The surface this antibody Fv covers runs from a helix, through the loop that follows it, to a neighboring pair of strands on a YruB-family glutaredoxin-like protein from Methanocella. It offers charged side chains, notably arginines, alongside a tyrosine and several aliphatic residues. Every structure and binding effect here is computed rather than measured, so read each as a prediction.

The target sequence is: MKKVKIYSQPTCPDCNNVKAYLDRKGVPYEDINVQEDKKAMEEMVRRYGIRVTPVIIIGDRVMVGFNAPKLNKLLSAED

The starting design is: VH: QVQLVQSGAEVKKPGASVKVSCKASGYTFTDYSMNWVRQAPGQGLEWMGLINSEGIYTNYAQKLQGRVTMTTDTSTSTAYMELRSLRSDDTAVYYCARIDSTGSLDYWGQGTLVTVSS VL: DIQMTQSPSSLSASVGDRVTITCKASQNIDYWLGWYQQKPGKAPKRLIYSASSLDSGVPSRFSGSGSGTEFTLTISNLQPEDFATYYCQQDKSAPLTFGQGTKLEIK

Predicted structure:
Amino acid sequence: MKKVKIYSQPTCPDCNNVKAYLDRKGVPYEDINVQEDKKAMEEMVRRYGIRVTPVIIIGDRVMVGFNAPKLNKLLSAED
Amino acid sequence: QVQLVQSGAEVKKPGASVKVSCKASGYTFTDYSMNWVRQAPGQGLEWMGLINSEGIYTNYAQKLQGRVTMTTDTSTSTAYMELRSLRSDDTAVYYCARIDSTGSLDYWGQGTLVTVSS
Amino acid sequence: DIQMTQSPSSLSASVGDRVTITCKASQNIDYWLGWYQQKPGKAPKRLIYSASSLDSGVPSRFSGSGSGTEFTLTISNLQPEDFATYYCQQDKSAPLTFGQGTKLEIK
């Protein structure tokens, strides 16, 4: 089972939608709230060059924003 | 003491490819993403794209999509930018530049002149 | 894509003057704007990040202001070493676009 990590914010609708989607599919994930964790926000920005959430890390792949078909493909295709 | 040292100047013919290297030192390479920016003679700065230093995320300028590939080698702390199918209007100085925690470009390489002429 | 428009394209001023360079974004970028100085034959150097925060080692005669779509770089007490081209860049979202540049010439 691939590890899923999500950089998210509570005011981000797509962040809430991707977490709800993963909850329904029974996929575990680490939720990193960059609104409360300033160091995590700084890490997201300097490592990925991204200010927009969600940033979803699946193994060695990155998805920005929520796209259910793409997310399913990344979850099922990866080792 | 952060340093970004780029490979030397290149002269290419139209249709060829060029690969510019950017060797980083003085910091943990995998903690910061790398941008590539170019500047045609007498012109302004043009953002080309970025790569996360672990090599798992890239974002390219749309006009360069399909012609550019950015890669990294974490064992040597080196970022690479390859531009294919060169045209005369690709003549420019090519810079690597690091994004820091502010999201802006804090350190820049010295630049690499790439000249494309027939 | 977010377009960044600088004005003026060039200006001439005397040592000791106060100059203002403006940068306009085609859409809201909050305060995610940097200012860079470039001297001939050299790489750009960051002056200001997040619209108004002065980078380490940058003289206090440089200041930035603005938010949303309109931003200014102000250089007070202009010095001979301030002859350069100045660029703004938005860093809210990719592509991380630059303004066209403003060439500052010292009389």
């Amino acid at each position: 089972m691939k590890k899923v990590k999500i950089y998210s914010q509570p005011t981000c609708p797509d962040c809430n939608n991707v977490k709800a989607y993963l909850d329904r599919k029974g996929v575990p994930y680490e939720d990193i709230n960059v609104q409360e964790d300033k160091k995590a926000m700084e890490e997201m920005v300097r490592r990925y060059g991204i200010r927009v959430t969600p940033v979803i890390i699946i193994g060695d792949r990155v998805m920005v924003g929520f796209n259910a078909p793409k997310l399913n493909k990344l979850l099922s295709a990866e080792d | 003491q952060v340093q970004l040292v780029q490979s030397g100047a290149e002269v290419k013919k139209p249709g060829a490819s060029v690969k510019v290297s950017c060797k980083a030192s003085g910091y943990t390479f995998t903690d910061y993403s790398m941008n590539w920016v170019r500047q045609a003679p007498g012109q302004g700065l043009e953002w080309m794209g970025l790569i996360n230093s672990e090599g798992i995320y890239t974002n390219y300028a749309q006009k360069l999509q399909g012609r550019v590939t950015m890669t990294t080698d974490t064992s040597t702390s080196t970022a690479y930018m390859e531009l294919r199918s060169l045209r005369s209007d690709d003549t420019a100085v090519y810079y690597c530049a690091r994004i820091d925690s502010t999201g802006s470009l804090d350190y820049w390489g010295q630049g690499t002149l790439v000249t494309v002429s027939s | 894509d977010i377009q960044m428009t600088q004005s003026p394209s060039s200006l001439s001023a005397s040592v000791g003057d106060r100059v203002t360079i403006t940068c306009k974004a085609s859409q809201n970028i909050d305060y995610w704007l940097g200012w860079y100085q470039q001297k001939p034959g050299k790489a750009p150097k960051r002056l200001i990040y997040s619209a108004s925060s002065l980078d380490s080692g940058v003289p206090s005669r440089f200041s930035g202001s603005g938010s949303g779509t309109e931003f200014t770089l102000t250089i007070s007490n202009l010095q001979p070493e301030d002859f350069a081209t100045y660029y703004c860049q938005q860093d809210k979202s990719a592509p991380l676009t630059f303004g066209q540049g403003t060439k500052l010439e010292i009389k």

Binder residues carry H: for the heavy chain or L: for the light chain, and target residues have no prefix. Numbering is sequential along each chain rather than following an antibody scheme.

In the starting model, CDR-H1 hydrogen-bonds to Arg46 and Arg47 on the helix, with H:Asp31 forming a salt bridge to Arg47. CDR-H2 pairs H:Glu54 with the same arginine and spreads across Tyr48, Ile50, Asp60, Val62 and Val64. CDR-H3 rests against Glu42 and joins the light chain around Arg51. Each trial mutates the baseline, meaning the best design so far, and is judged against it.

Trial 1 makes H:S33I, and the predicted binding outlook is strongly negative. H:Ser33 in CDR-H1 hydrogen-bonds to the backbone of Arg46 through both its main chain and its hydroxyl. With isoleucine, no reliable bound arrangement emerges. A residue this close to the target backbone probably has little room for a branched side chain.

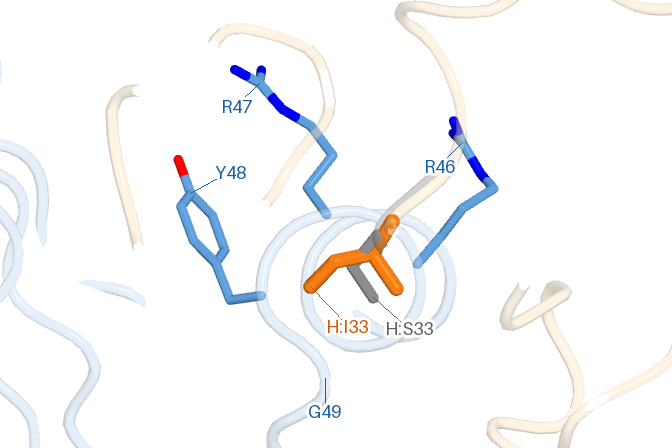
H:S33I is shown with the old side chain in gray, the new one in orange, and target residues Arg46, Arg47, Tyr48 and Gly49 in blue. In every panel, a dashed line is a polar contact in that particular model; the text counts only contacts that most of the models share.

Following H:Y32F+H:T102I in trial 2, the modeled complex shows about the same binding. H:Phe32 lies against Arg46 as the tyrosine does, and H:Ile102 in CDR-H3 keeps the backbone hydrogen bond to Arg51. Neither contact needs the hydroxyl that is removed, which may explain the tolerance. H:Ile99 also gains packing with Arg46, but the starting design remains the baseline.

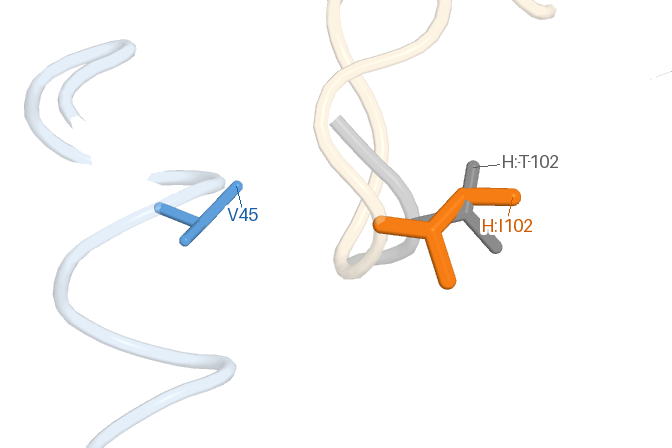
H:T102I is shown beside target residue Val45.

What H:I99E is predicted to do to binding in trial 3 is reduce it sharply. H:Ile99 in CDR-H3 only grazes Val45, Arg46 and Gly49, and the glutamate variant cannot be placed with confidence. An acid can look attractive near an arginine, but burying a carboxylate without a well-aligned partner is costly, and that may be the problem here.

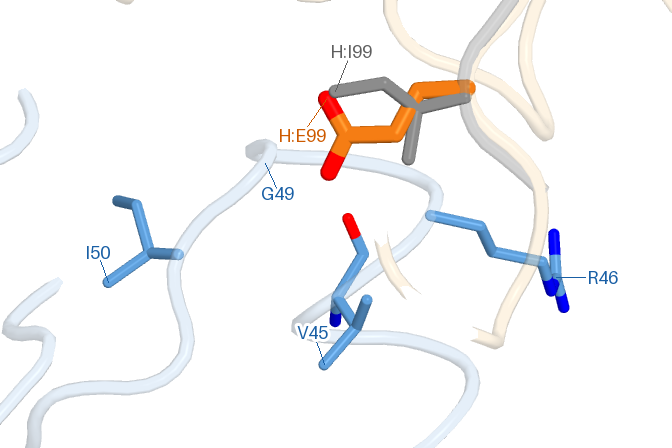
H:I99E is overlaid on the baseline pose, near target residues Val45, Arg46, Gly49 and Ile50.

Think of trial 4, H:L50Y, as a downgrade to predicted binding. H:Leu50 in CDR-H2 makes only glancing contact with Tyr48 and Gly49. Tyrosine leaves the binding mode uncertain, perhaps because its long, polar-tipped ring fits poorly against this turn. Light contact does not necessarily mean there is space to fill.

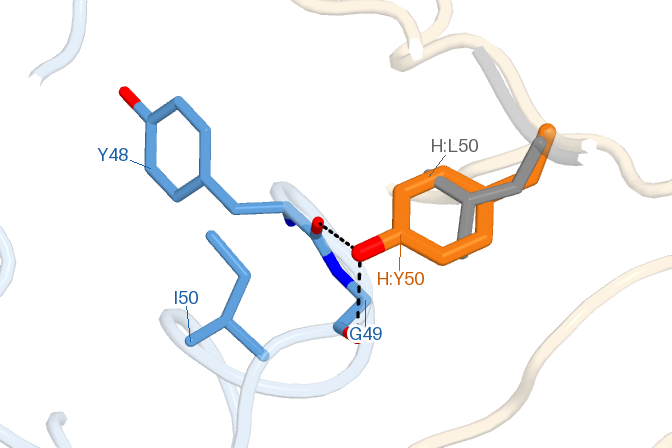
H:L50Y appears with target residues Tyr48, Gly49 and Ile50.

With H:S33H+H:I99V introduced in trial 5, the computed affinity falls steeply. Histidine replaces the hydroxyl that bonds to the Arg46 backbone with a ring, while valine shortens a side chain that scarcely reaches the target. The model settles on no dependable complex. Crowding at H:33 would fit trial 1, although this pair cannot separate the two effects.

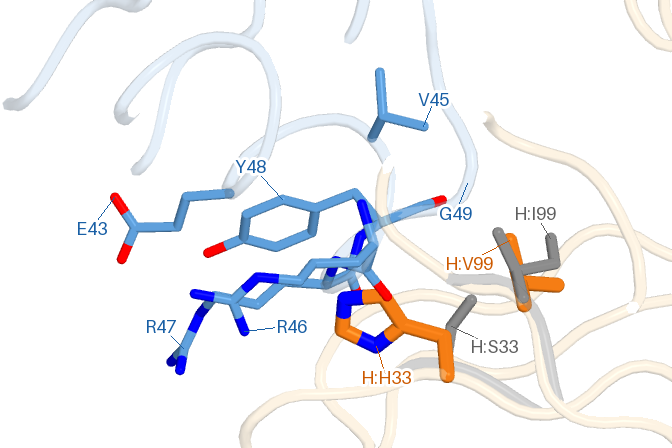
H:S33H+H:I99V is overlaid on the baseline pose, with target residues Glu43 and Val45 through Gly49.

Relative to the baseline, H:L50W+H:I99W in trial 6 is predicted to strongly disfavor complex formation. The original leucine and isoleucine both skim the target around Gly49, and the variant has no trustworthy pose from which to read new contacts. Two indole rings plausibly add more bulk than this region can hold.

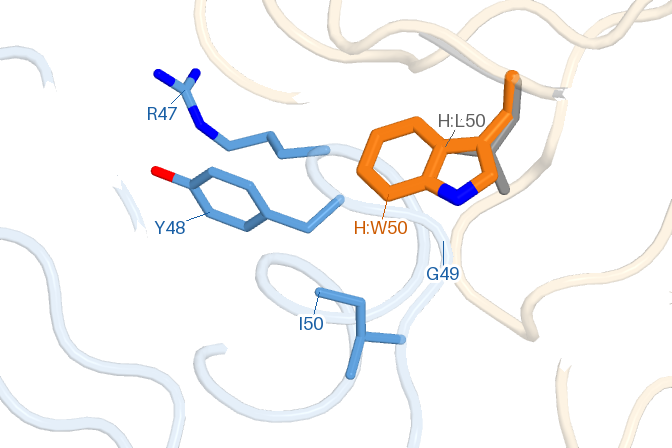
H:L50W is overlaid on the baseline pose, beside target residues Arg47, Tyr48, Gly49 and Ile50.

Trial 7 makes H:D31W+H:E54S, for which the computed binding outlook is negative. H:Asp31 and H:Glu54 both form salt bridges with Arg47, and neither replacement carries a charge. The variant's position on the target is unresolved. Lost charge pairing is a reasonable explanation, though the size of tryptophan could also contribute.

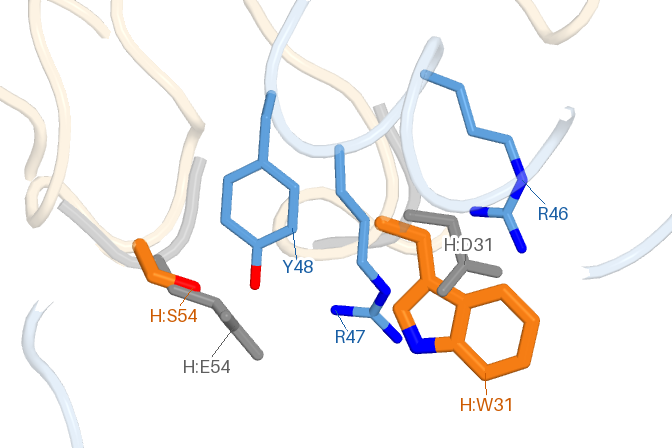
H:D31W+H:E54S is shown with target residues Arg46, Arg47 and Tyr48.

Following L:W32Y in trial 8, predicted binding is essentially unchanged. Tyrosine in CDR-L1 leans on Arg51 as tryptophan does, consistent with the general ability of aromatic faces to accommodate arginine. Elsewhere, the salt bridge between H:Asp31 and Arg47 drops out with no evident net cost. The mutation is not kept.

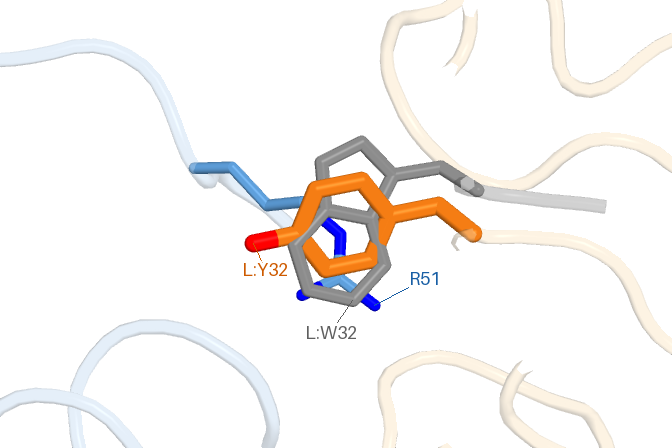
L:W32Y appears next to target residue Arg51.

What H:S101G does to modeled binding in trial 9 is improve it. H:Ser101 in CDR-H3 packs against Glu42, whereas glycine merely brushes Glu42, Val45 and Arg46. These contacts do not explain the gain. Glycine permits backbone angles that other residues resist, so it may let the loop sit with less strain. H:S101G enters the baseline.

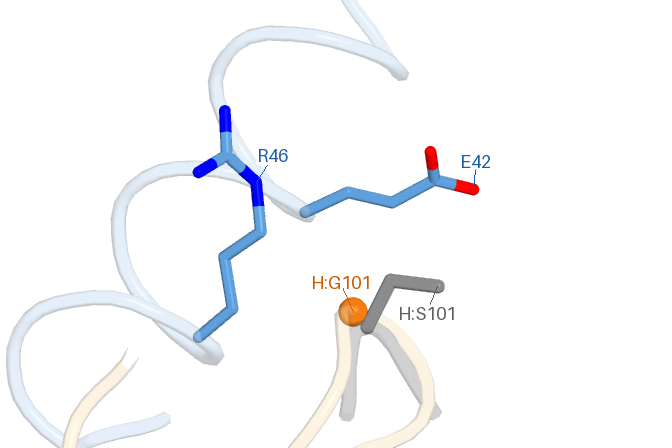
H:S101G is shown with target residues Glu42 and Arg46.

Think of H:T102P+H:G103V, trial 10, as a major downgrade to expected binding. In the baseline, the H:Thr102 backbone hydrogen-bonds to Arg51, and H:Gly103 lies just within reach of Val45 and Arg51. The variant yields no convincing bound structure. Proline and valine both restrict the backbone, so either could distort this part of CDR-H3.

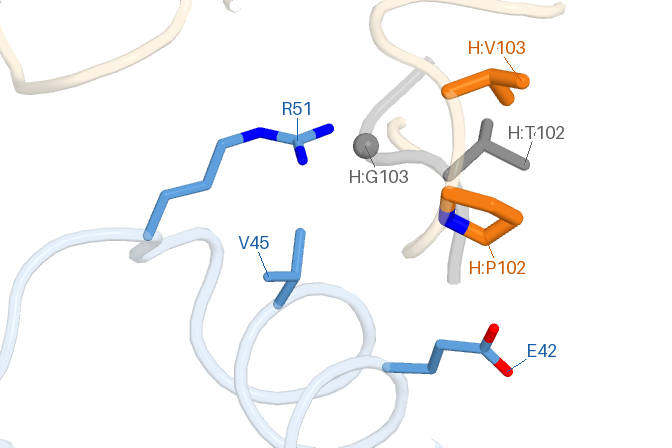
H:T102P+H:G103V is shown with target residues Glu42, Val45 and Arg51.

With H:I99M introduced in trial 11, the predicted affinity rises. Methionine turns isoleucine's marginal contacts with Val45 and Gly49 into real packing, and H:Tyr57 gains contact with Tyr48. Its flexible, unbranched chain seems able to reach the surface without the charge of glutamate or the width of tryptophan. H:I99M joins H:S101G in the baseline.

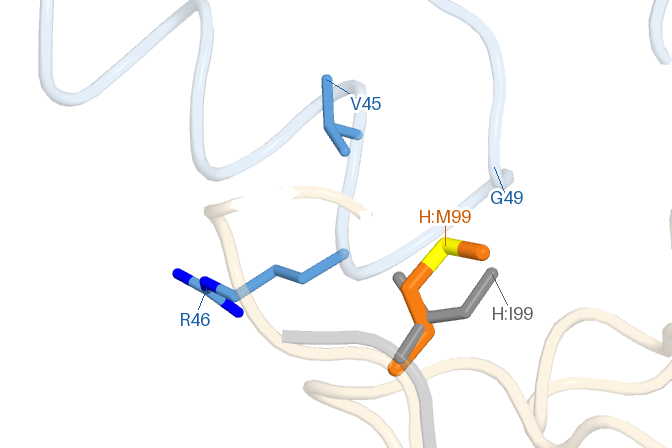
H:I99M appears with target residues Val45, Arg46 and Gly49.

Relative to this baseline, H:S33H in trial 12 is expected to make complex formation far less favorable. Where serine bonds closely to the Arg46 backbone, histidine again leaves the model without a credible pose. This time the mutation stands alone, so it is sufficient for a large predicted loss, probably because the ring does not fit.

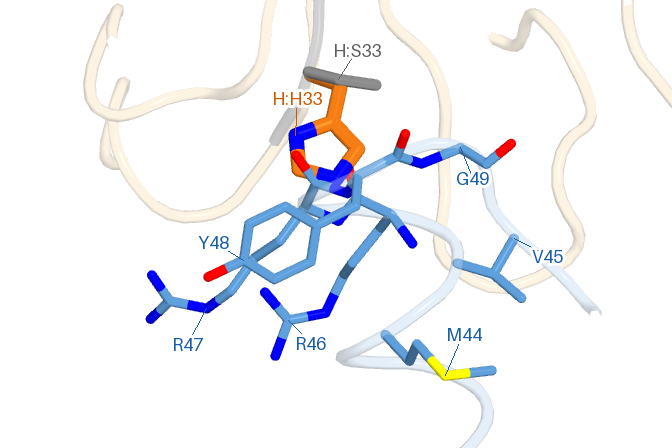
H:S33H is overlaid on the baseline pose, with target residues Met44 through Gly49.

Trial 13 makes H:S33A+H:I56F, and the predicted binding outlook is positive. Alanine gives up the hydroxyl's hydrogen bond but retains the main-chain bond to Arg46 and nestles against Arg47. In CDR-H2, phenylalanine preserves isoleucine's contacts with Asp60 and Val62 while extending to Tyr48 and Ile57, a largely hydrophobic patch suited to a broad ring. Meanwhile, H:Asn52 loses its hydrogen bond to the Arg47 backbone, and H:Met99 loses its packing with Val45. The new packing may outweigh these losses, but neither mutation can be credited alone. Both are carried into the baseline.

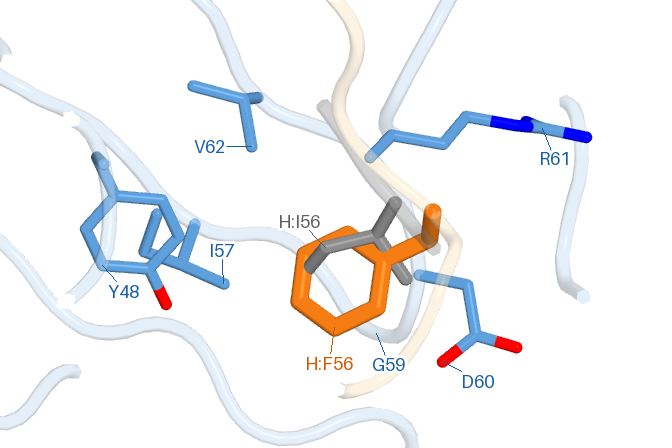
H:I56F is shown with target residues Tyr48, Ile57 and Gly59 through Val62.

Following H:L50N in trial 14, the modeled complex shows severely impaired binding. Asparagine makes a hydrogen bond to the Gly49 backbone, which leucine cannot do, and H:Tyr57 picks up Val64. However, H:Tyr57 comes away from Tyr48, and H:Ala33 from Arg47. The new bond may not repay the disturbed packing and the cost of removing water from an amide. Together with the tyrosine result, this suggests that H:50 prefers a moderately sized, nonpolar side chain.

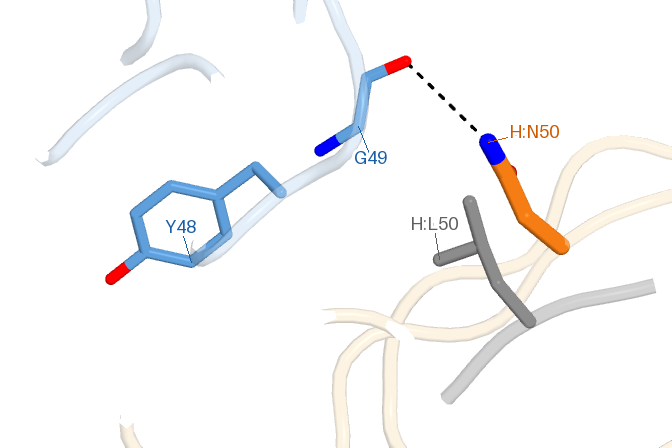
H:L50N appears beside target residues Tyr48 and Gly49.

What H:A33V does to computed binding in trial 15 is reduce it greatly. Valine retains alanine's contacts with Arg46 and Arg47 and adds Tyr48. Its neighbors lose out, however: H:Asn52 and H:Tyr57 no longer pack against Tyr48, nor H:Met99 against Gly49. The extra methyl groups appear to act as a wedge, in keeping with the results for isoleucine and histidine.

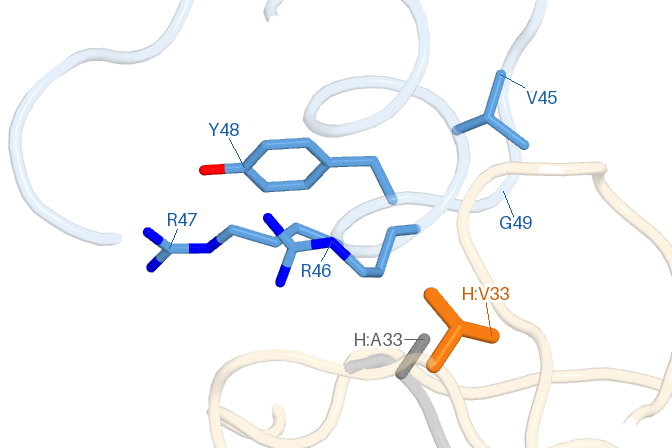
H:A33V is shown with target residues Val45 through Gly49.

Think of trial 16, H:N52V+L:K92P, as a large downgrade to predicted binding. H:Val52 rests on Tyr48 as asparagine does, and L:Pro92 in CDR-L3 stays peripheral, grazing Val52 as well as the Arg51 that lysine brushes. The losses appear elsewhere, with H:Ala33 leaving Arg47 and H:Phe56 leaving Tyr48 and Val62. Either mutation might shift a loop or alter how the Fv sits, and neither is kept.

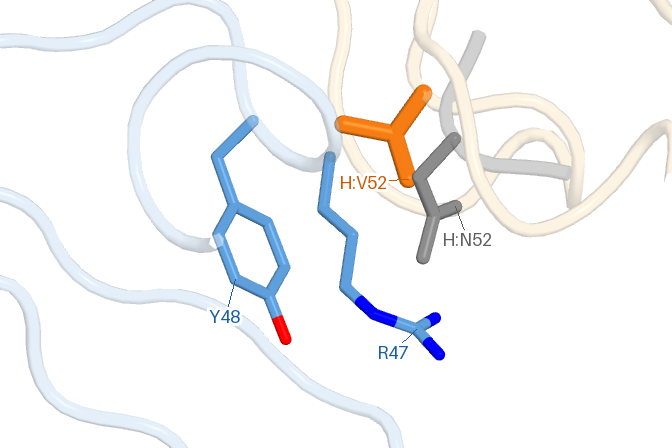
H:N52V appears with target residues Arg47 and Tyr48.

The best design overall is the one from trial 13, carrying H:S33A+H:I56F+H:I99M+H:S101G with an unchanged light chain. It is predicted to bind far better than the starting design, although confidence in its modeled interface is moderate.

Its sequence is: VH: QVQLVQSGAEVKKPGASVKVSCKASGYTFTDYAMNWVRQAPGQGLEWMGLINSEGFYTNYAQKLQGRVTMTTDTSTSTAYMELRSLRSDDTAVYYCARMDGTGSLDYWGQGTLVTVSS VL: DIQMTQSPSSLSASVGDRVTITCKASQNIDYWLGWYQQKPGKAPKRLIYSASSLDSGVPSRFSGSGSGTEFTLTISNLQPEDFATYYCQQDKSAPLTFGQGTKLEIK

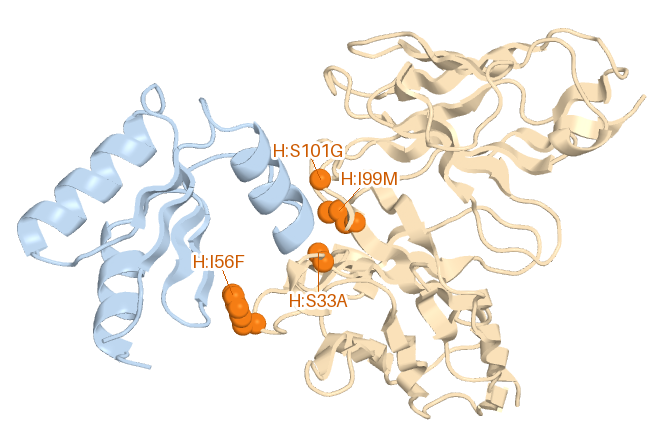
The whole final complex shows the target in pale blue and the binder in pale orange, with side chains that differ from the start as orange spheres.

The predictions favor a binder that fits closely against the end of the target helix and engages its arginines. In the best model, H:Asp31 pairs with Arg47, H:Tyr32 lies against Arg46, and the backbones of H:31 and H:33 hydrogen-bond to Arg46. Arg51 is held by the acidic L:Asp91, the H:102 backbone and an aromatic ring at L:32, where tryptophan and tyrosine perform similarly.

Around these anchors, the models prefer alanine or serine at H:33, leucine at H:50, flexible and nonpolar methionine at H:99, and glycine at H:101. Aromatic side chains at H:56 and H:57 cover the patch around Tyr48 and Val62, although the evidence for H:Phe56 comes only in combination with H:Ala33.

The predictions argue against anything larger than serine at H:33, tyrosine or asparagine at H:50, and glutamate at H:99. On the evidence of paired mutations, they also disfavor tryptophans at H:50 and H:99, removing both acids near Arg47, stiffening H:102 and H:103, and combining H:Val52 with L:Pro92. On this surface, a new contact is best judged together with what happens to the packing around it.